# Nanobody Mutations on a Charged, Grooved Target Surface

The target is an Arc-like DNA binding domain-containing protein from Chloroflexota, and the binder is a nanobody, a single antibody domain that makes contact mainly through three loops, CDR1 to CDR3. The chemical problem is a mixed surface. Several arginines give the target's site strong positive charge, while leucine, valine and alanine side chains beside them offer greasy patches. A good binder must answer both.

Structures and changes in binding alike are computed here; no experiment has confirmed them.

Each mutant is built on the running best, the strongest predicted design so far. Residues are numbered sequentially along each chain.

Target sequence: MALQTVTLRLPDLIYRQIERSARRMRRSVEDELVVVVSSALPTLEDLPADIVDDLAQLAYLTDAELWQAARSALSRRDSERMQALLLKRQCEELSTAEEREAKRLAYRSDRTMLVRAQAAVLLKDRGHDISSLRPTLAAA

Starting nanobody: QVQLQESGGGLVQAGGSLRLSCAASGSITNSDHVGWYRQAPGKQREFVAISWFRVSDYAGSVKGRFTISRDNAKNTVYLQMNSLEPEDTAVYYCNVETESGDYWGQGTQVTVSA

In the starting model, CDR2 supplies most of the greasy contacts, through Trp52, Phe53 and Val55. CDR3 supplies acids, with Glu97 and Asp102 both pairing with target Arg77.

## H33Q + I50Y + D57E

Variant H33Q + I50Y + D57E on the binder: affinity is predicted to fall far below the running best, which stays as it was. In the starting model, His33 in CDR1 rests against target Ser75, while Ile50 and Asp57 in CDR2 meet target Arg108, Asp57 through a salt bridge. The triple mutant has no reliable modelled placement. D57E keeps the negative charge, so lost charge cannot be the reason; the added bulk of Tyr50 and Glu57 may be, though the three mutations are not separated.

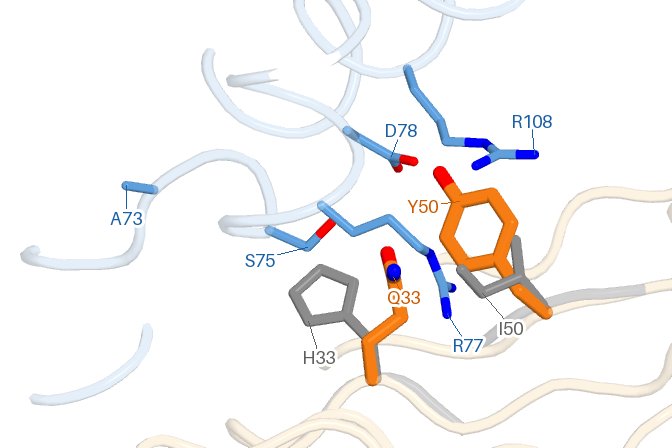
I50Y and H33Q laid onto the earlier design's pose, with the old side chains gray, the new ones orange, and target residues including Ser75, Arg77 and Arg108 blue. In every panel, a dashed line is a polar contact in that particular model; a bond that most other predictions lack is treated as absent in the text.

## T98D + G101E

Applied to this binder, T98D + G101E is predicted to be beneficial for binding the target, and the double mutant becomes the running best. Both positions lie in CDR3 and have no steady target contact beforehand. Afterwards Asp98 and Glu101 only graze target Arg76. The clearer gains are at their neighbors: Glu97 adds a salt bridge with Arg76, and the backbone of Glu99 hydrogen-bonds to it, while Glu97 gives up a hydrogen bond to target Ser75. Extra negative charge near an arginine probably helps, but the pair is tested only together.

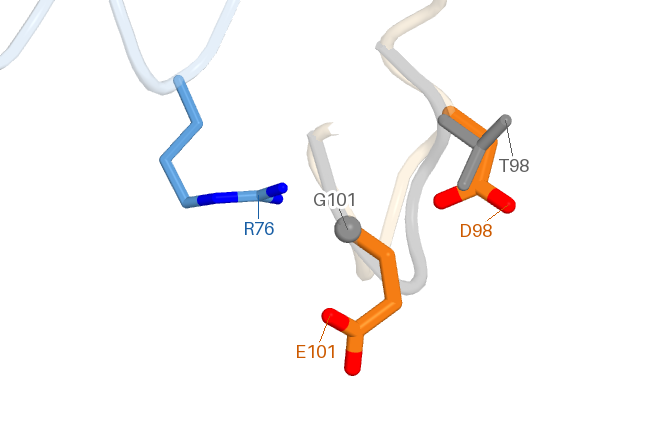
T98D and G101E beside target Arg76.

## V55I

Scored the V55I variant; the predicted verdict is strongly detrimental, and the running best is kept. Val55, in CDR2, sits against target Asp54 and Val115. Ile55 still reaches Val115 but trades Asp54 for target Leu55, and neighboring Phe53 loses its own contact with Val115. The mutation adds just one carbon, so crowding among the CDR2 side chains is a plausible cause. The contacts show a shift, but do not fully account for so large a drop.

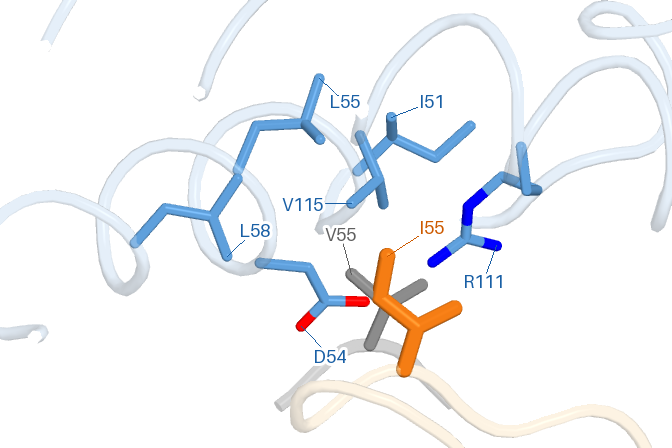
V55I among target residues including Asp54, Leu55, Arg111 and Val115.

## W52E + R54N + E97W

W52E + R54N + E97W, compared with the running best, is predicted to reduce affinity for the target severely, so nothing is carried forward. Before the change, Trp52 in CDR2 lies on target Arg108 and Arg111, Arg54 in CDR2 lies on target Gln57, and Glu97 in CDR3 forms salt bridges with target Arg76 and Arg77. The mutant's pose is too uncertain to read new contacts. Losing the acid at 97 opposite two arginines is a likely contributor, but the other two mutations could matter as much.

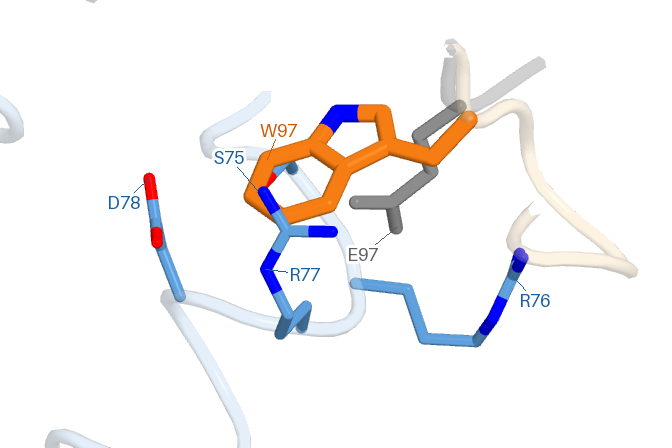
E97W laid onto the earlier design's pose, near target Ser75, Arg76, Arg77 and Asp78.

## S56Q + N95E + E101W

Variant S56Q + N95E + E101W on the binder: affinity is predicted to drop far below the running best, which remains in place. The backbone of Ser56 in CDR2 hydrogen-bonds to target Asp54 and Arg111. In CDR3, Asn95 hydrogen-bonds to target Arg77, and Glu101 lightly brushes Arg76. The model finds no trustworthy arrangement for the mutant. N95E adds an acid near an arginine, so charge alone would not forecast this result; the larger side chains at 56 and 101 may fit poorly, but no single culprit can be named.

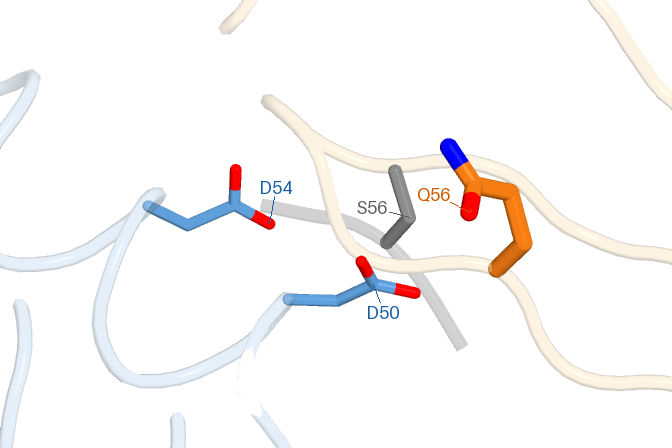
S56Q near target Asp50 and Asp54.

## N95D + E97I

Applied to this binder, N95D + E97I is predicted to be highly detrimental to binding the target, and the running best does not change. Both residues are in CDR3 and face target Arg77, Asn95 through a hydrogen bond and Glu97 through a salt bridge; Glu97 also pairs with Arg76. The mutant loses a dependable pose. Ile97 is uncharged and cannot replace those salt bridges, which probably hurts, although N95D may contribute too.

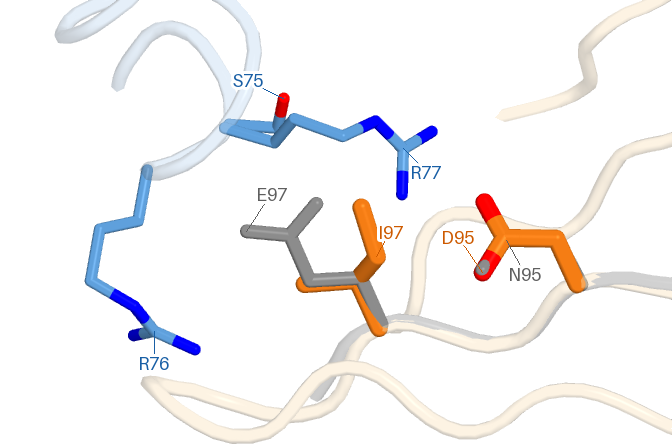
N95D and E97I laid onto the earlier design's pose, near target Ser75, Arg76 and Arg77.

## F53L + R54F + S56T

Scored the F53L + R54F + S56T variant; the predicted verdict is beneficial, and all three CDR2 mutations enter the running best. Leu53 keeps target Gln68 and Ala69 but gives up Ser72 and Val115. Phe54 reaches target Asp54, Gln57, Leu58 and Leu61, where Arg54 met only Gln57. The backbone of Thr56 still hydrogen-bonds to target Arg111, though no longer to Asp54. Elsewhere, binder His33 gains a hydrogen bond to the backbone of target Ala73, while Asn30 loses one to Glu65. Placing a greasy aromatic ring against two leucines is the likeliest benefit, but the three mutations arrive together.

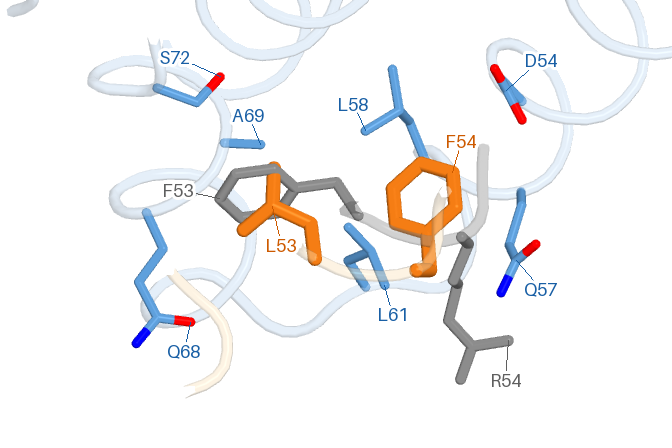
F53L and R54F among target residues including Gln57, Leu58, Leu61, Gln68 and Ala69.

## V55I on the new CDR2

V55I, compared with the running best, is predicted to enhance affinity for the target, and Ile55 is carried forward. This is the same mutation tried earlier, now beside Leu53, Phe54 and Thr56. Val55 touches target Asp54 and Arg111; Ile55 keeps both and adds Val115. The larger greasy side chain presumably fits now because its neighbors have changed. A mutation's predicted value depends on its surroundings, so an early failure need not be final.

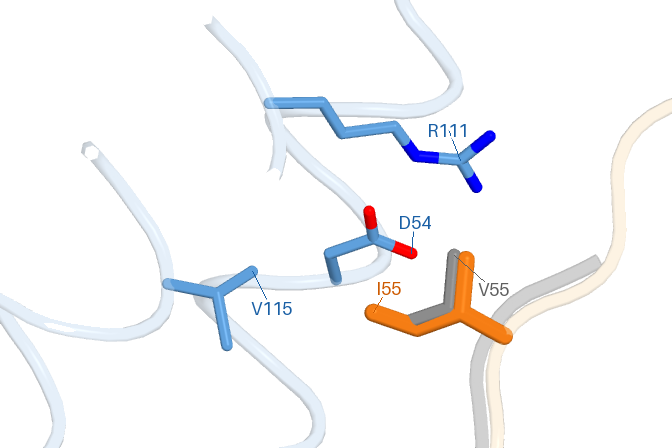
V55I with target Asp54, Arg111 and Val115.

## F54L + E97D

Variant F54L + E97D on the binder: affinity is predicted to decrease greatly relative to the running best, which is retained. Leu54 in CDR2 holds only target Leu61, losing Asp54, Gln57 and Leu58. In CDR3, Asp97 keeps Ser75 and a hydrogen bond to the backbone of Arg77, but loses both salt bridges. Hydrogen bonds to target Arg76 from the backbones of Asp98 and Glu99 disappear as well. Both replacements are smaller and probably reach less far, but their shares of the loss are unknown.

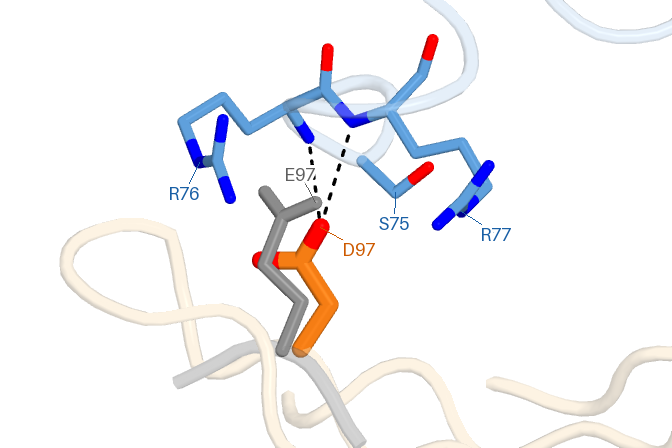
E97D near target Ser75, Arg76 and Arg77.

## F54V + T56V + D102N

Applied to this binder, F54V + T56V + D102N is predicted to be detrimental to binding the target, by a plain rather than drastic margin; the running best stands. Val54 keeps the target contacts of Phe54 and adds Val115, and the backbone of Val56 still hydrogen-bonds to Arg111. In CDR3, Asn102 only grazes Arg76 and Arg77, whereas Asp102 forms a salt bridge with Arg77. Losing that charge is the clearest candidate cause, even though binder Asp57 gains a salt bridge with Arg111.

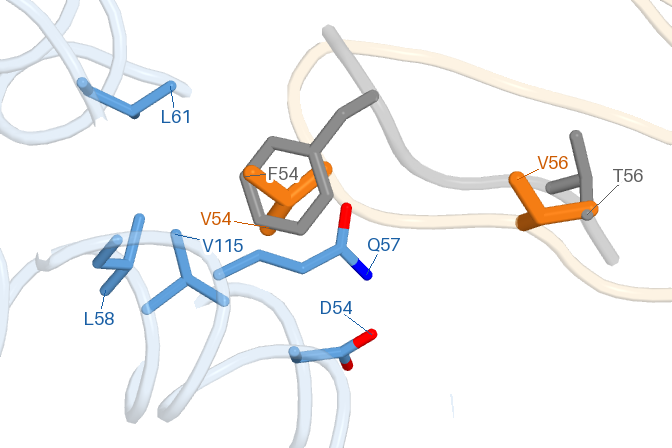
F54V and T56V near target Asp54, Gln57, Leu58, Leu61 and Val115.

## E97Q + E101Q

Scored the E97Q + E101Q variant; the predicted verdict is strongly detrimental, and neither CDR3 mutation is kept. Gln97 retains hydrogen bonds to target Ser75 and the backbone of Arg77, but not the salt bridges with Arg76 and Arg77. Gln101 merely skims Arg76, without the backbone hydrogen bond made by Glu101. Glutamine nearly matches glutamate in size but is neutral, so lost charge is a reasonable explanation for the pair.

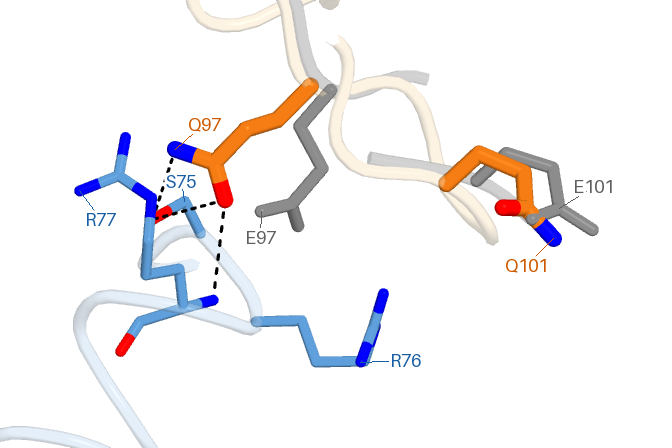
E97Q and E101Q near target Ser75, Arg76 and Arg77.

## D57F

D57F, compared with the running best, is predicted to reduce affinity for the target by a large margin, and Asp57 stays. This CDR2 residue forms a salt bridge with target Arg108. With Phe57 the model no longer offers a believable pose. Because this mutation is made alone, the predicted loss belongs to it. Phenylalanine is both bulkier than aspartate and uncharged, and either difference could be responsible.

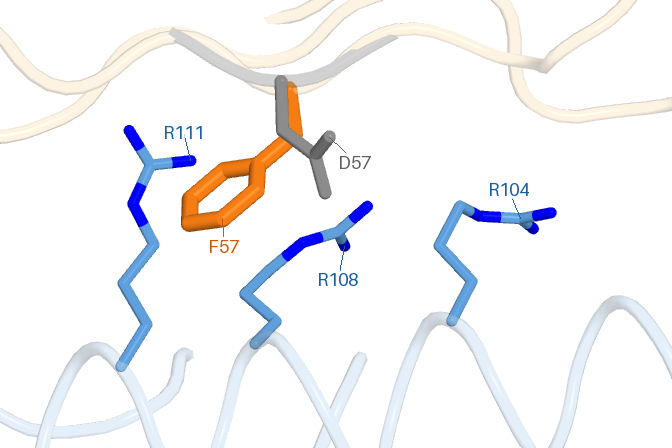
D57F laid onto the earlier design's pose, near target Arg104, Arg108 and Arg111.

## I50S + D57Y

Variant I50S + D57Y on the binder: affinity is predicted to fall well below the running best, which is unchanged. Both CDR2 residues meet target Arg108, Ile50 by close packing and Asp57 by a salt bridge. No clear pose emerges for the mutant. Ser50 is small and polar, and Tyr57 lacks the acid's charge, so both ways of engaging Arg108 are probably weakened; the test cannot divide the loss between them.

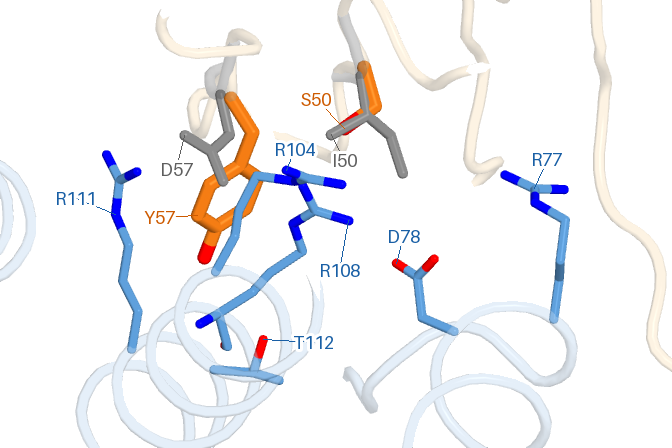
I50S and D57Y laid onto the earlier design's pose, near target residues including Arg104, Arg108 and Arg111.

## D57N + E97H + D102E

Applied to this binder, D57N + E97H + D102E is predicted to be severely detrimental to binding the target, and the running best holds. The three original acids form salt bridges: Asp57 with target Arg108, Glu97 with Arg76 and Arg77, and Asp102 with Arg77. The mutant's placement cannot be trusted. Only D102E keeps an acid, so the lost charge at 57 and 97 is the likelier problem, without ruling out a poor fit for the longer Glu102.

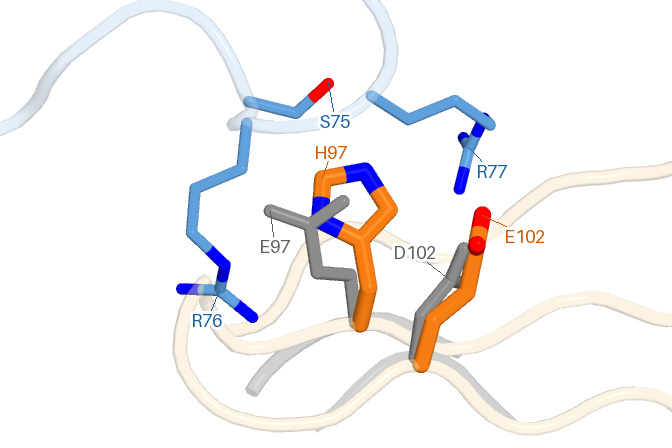
E97H and D102E laid onto the earlier design's pose, near target Ser75, Arg76 and Arg77.

## S100R

Scored the S100R variant; the predicted verdict is inconsequential, so the running best keeps Ser100. This CDR3 residue makes only slight contact with target Arg76, and Arg100 does the same. Placing positive charge near an arginine might be expected to hurt, but with so little contact the side chain probably has little influence.

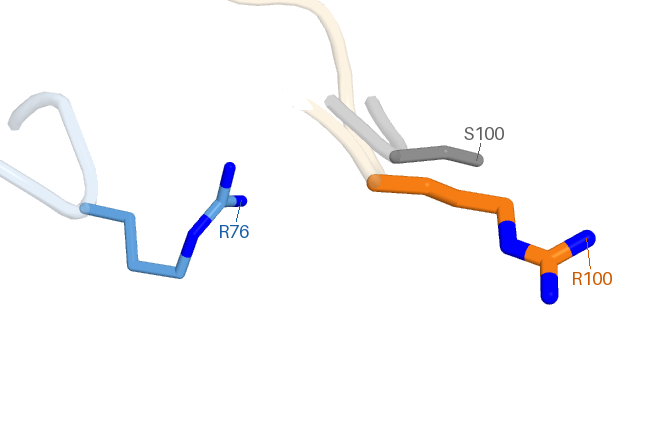
S100R beside target Arg76.

## L53N + E97Q + S100D

L53N + E97Q + S100D, compared with the running best, is predicted to reduce affinity for the target sharply, and it is set aside. Several contacts are gained: Asn53 hydrogen-bonds to target Ser72, Asp100 forms a salt bridge with Arg76, and binder Asn30 and Trp52 hydrogen-bond to Gln68 and Thr112. Against that, Gln97 loses both salt bridges, and Phe54 lets go of target Asp54 and Leu58. The new polar contacts apparently do not compensate for these losses, though the combination hides each mutation's share.

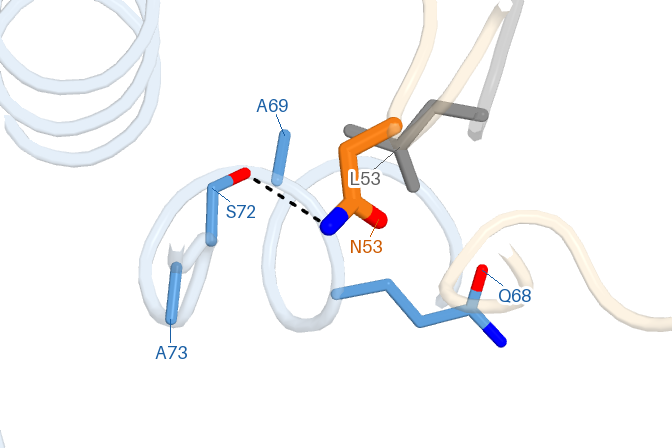
L53N near target Gln68, Ala69, Ser72 and Ala73.

## D57G + S100T + E101D

Variant D57G + S100T + E101D on the binder: affinity is predicted to drop far below the running best, which is kept. Asp57 in CDR2 has its salt bridge with target Arg108; in CDR3, the backbone of Glu101 hydrogen-bonds to Arg76, and Ser100 barely meets the same arginine. The mutant yields no settled pose. Gly57 has no charged side chain to offer Arg108, a probable weakness, but the CDR3 mutations are not excluded.

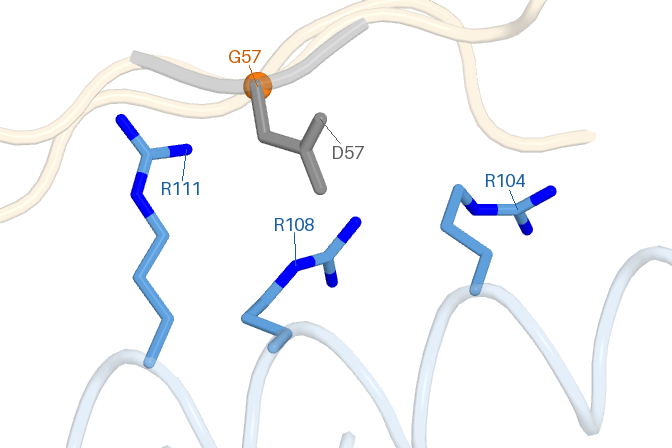
D57G laid onto the earlier design's pose, near target Arg104, Arg108 and Arg111.

## L53I + T56N + Y58G

Applied to this binder, L53I + T56N + Y58G is predicted to be strongly detrimental to binding the target, and the running best is left intact. All three positions are in CDR2. Ile53 keeps target Gln68 and Ala69, and the backbone of Asn56 still hydrogen-bonds to Arg111. Gly58 loses a faint contact with Arg104, and Ile55 loses target Asp54. His33 even gains a hydrogen bond to the backbone of Ser75. These modest changes do not explain the size of the drop.

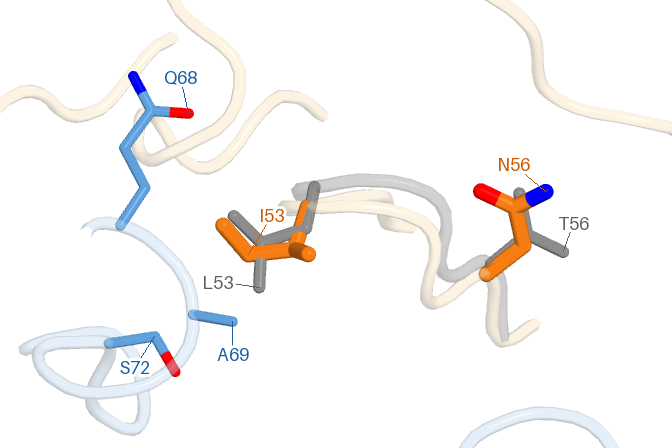
L53I and T56N near target Gln68, Ala69 and Ser72.

## The best design

The overall best is the mutant completed by V55I on the new CDR2. It carries F53L + R54F + V55I + S56T + T98D + G101E and is predicted to bind far better than the starting nanobody.

Final nanobody: QVQLQESGGGLVQAGGSLRLSCAASGSITNSDHVGWYRQAPGKQREFVAISWLFITDYAGSVKGRFTISRDNAKNTVYLQMNSLEPEDTAVYYCNVEDESEDYWGQGTQVTVSA

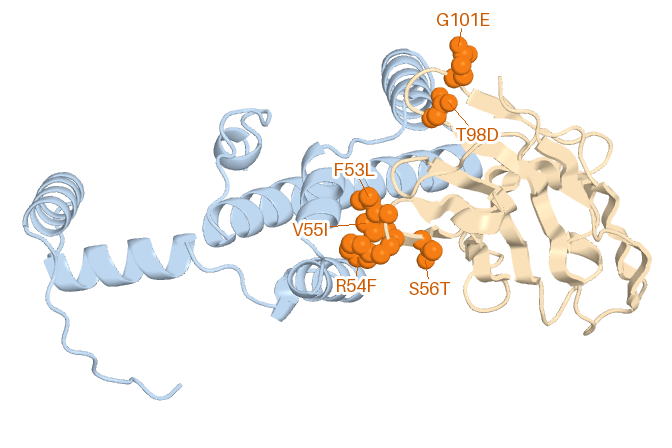
The whole final complex, with the target pale blue, the binder pale orange, and the side chains that differ from the start shown as orange spheres.

## What this target wants from a binder

The predictions favor acids facing the target's arginines. Binder Glu97 is central to the modelled interface, pairing with Arg76 and Arg77. Every mutant that replaces it, even with Asp or Gln, is predicted to be far worse, though always alongside other mutations. Asp57, opposite Arg108, has firmer support: D57F fails alone, and the combinations containing Glu, Tyr, Asn or Gly there fail too. Asp102 is best kept for Arg77, with less certainty. Acids at 98 and 101 are favored as a pair.

The greasy patch favors a matched set in CDR2: Leu53, Phe54, Ile55 and Thr56. Phe54 covers target Leu58 and Leu61, and mutants with Leu or Val there do worse in combination. Ile55 is favored only beside its new neighbors. Ile50, against Arg108, appears to suit a mid-sized greasy side chain, since combinations with Tyr or Ser both fail. Asn95 is also safest left alone, on evidence from combinations only.

The predictions advise against neutralizing the acids that face arginines, and against trading greasy CDR2 contacts for polar ones in the hope that new hydrogen bonds will compensate. Position 100 tolerates Arg, so it offers freedom but no demonstrated gain. Finally, retest a promising mutation when its neighbors change, and test mutations singly when the cause matters.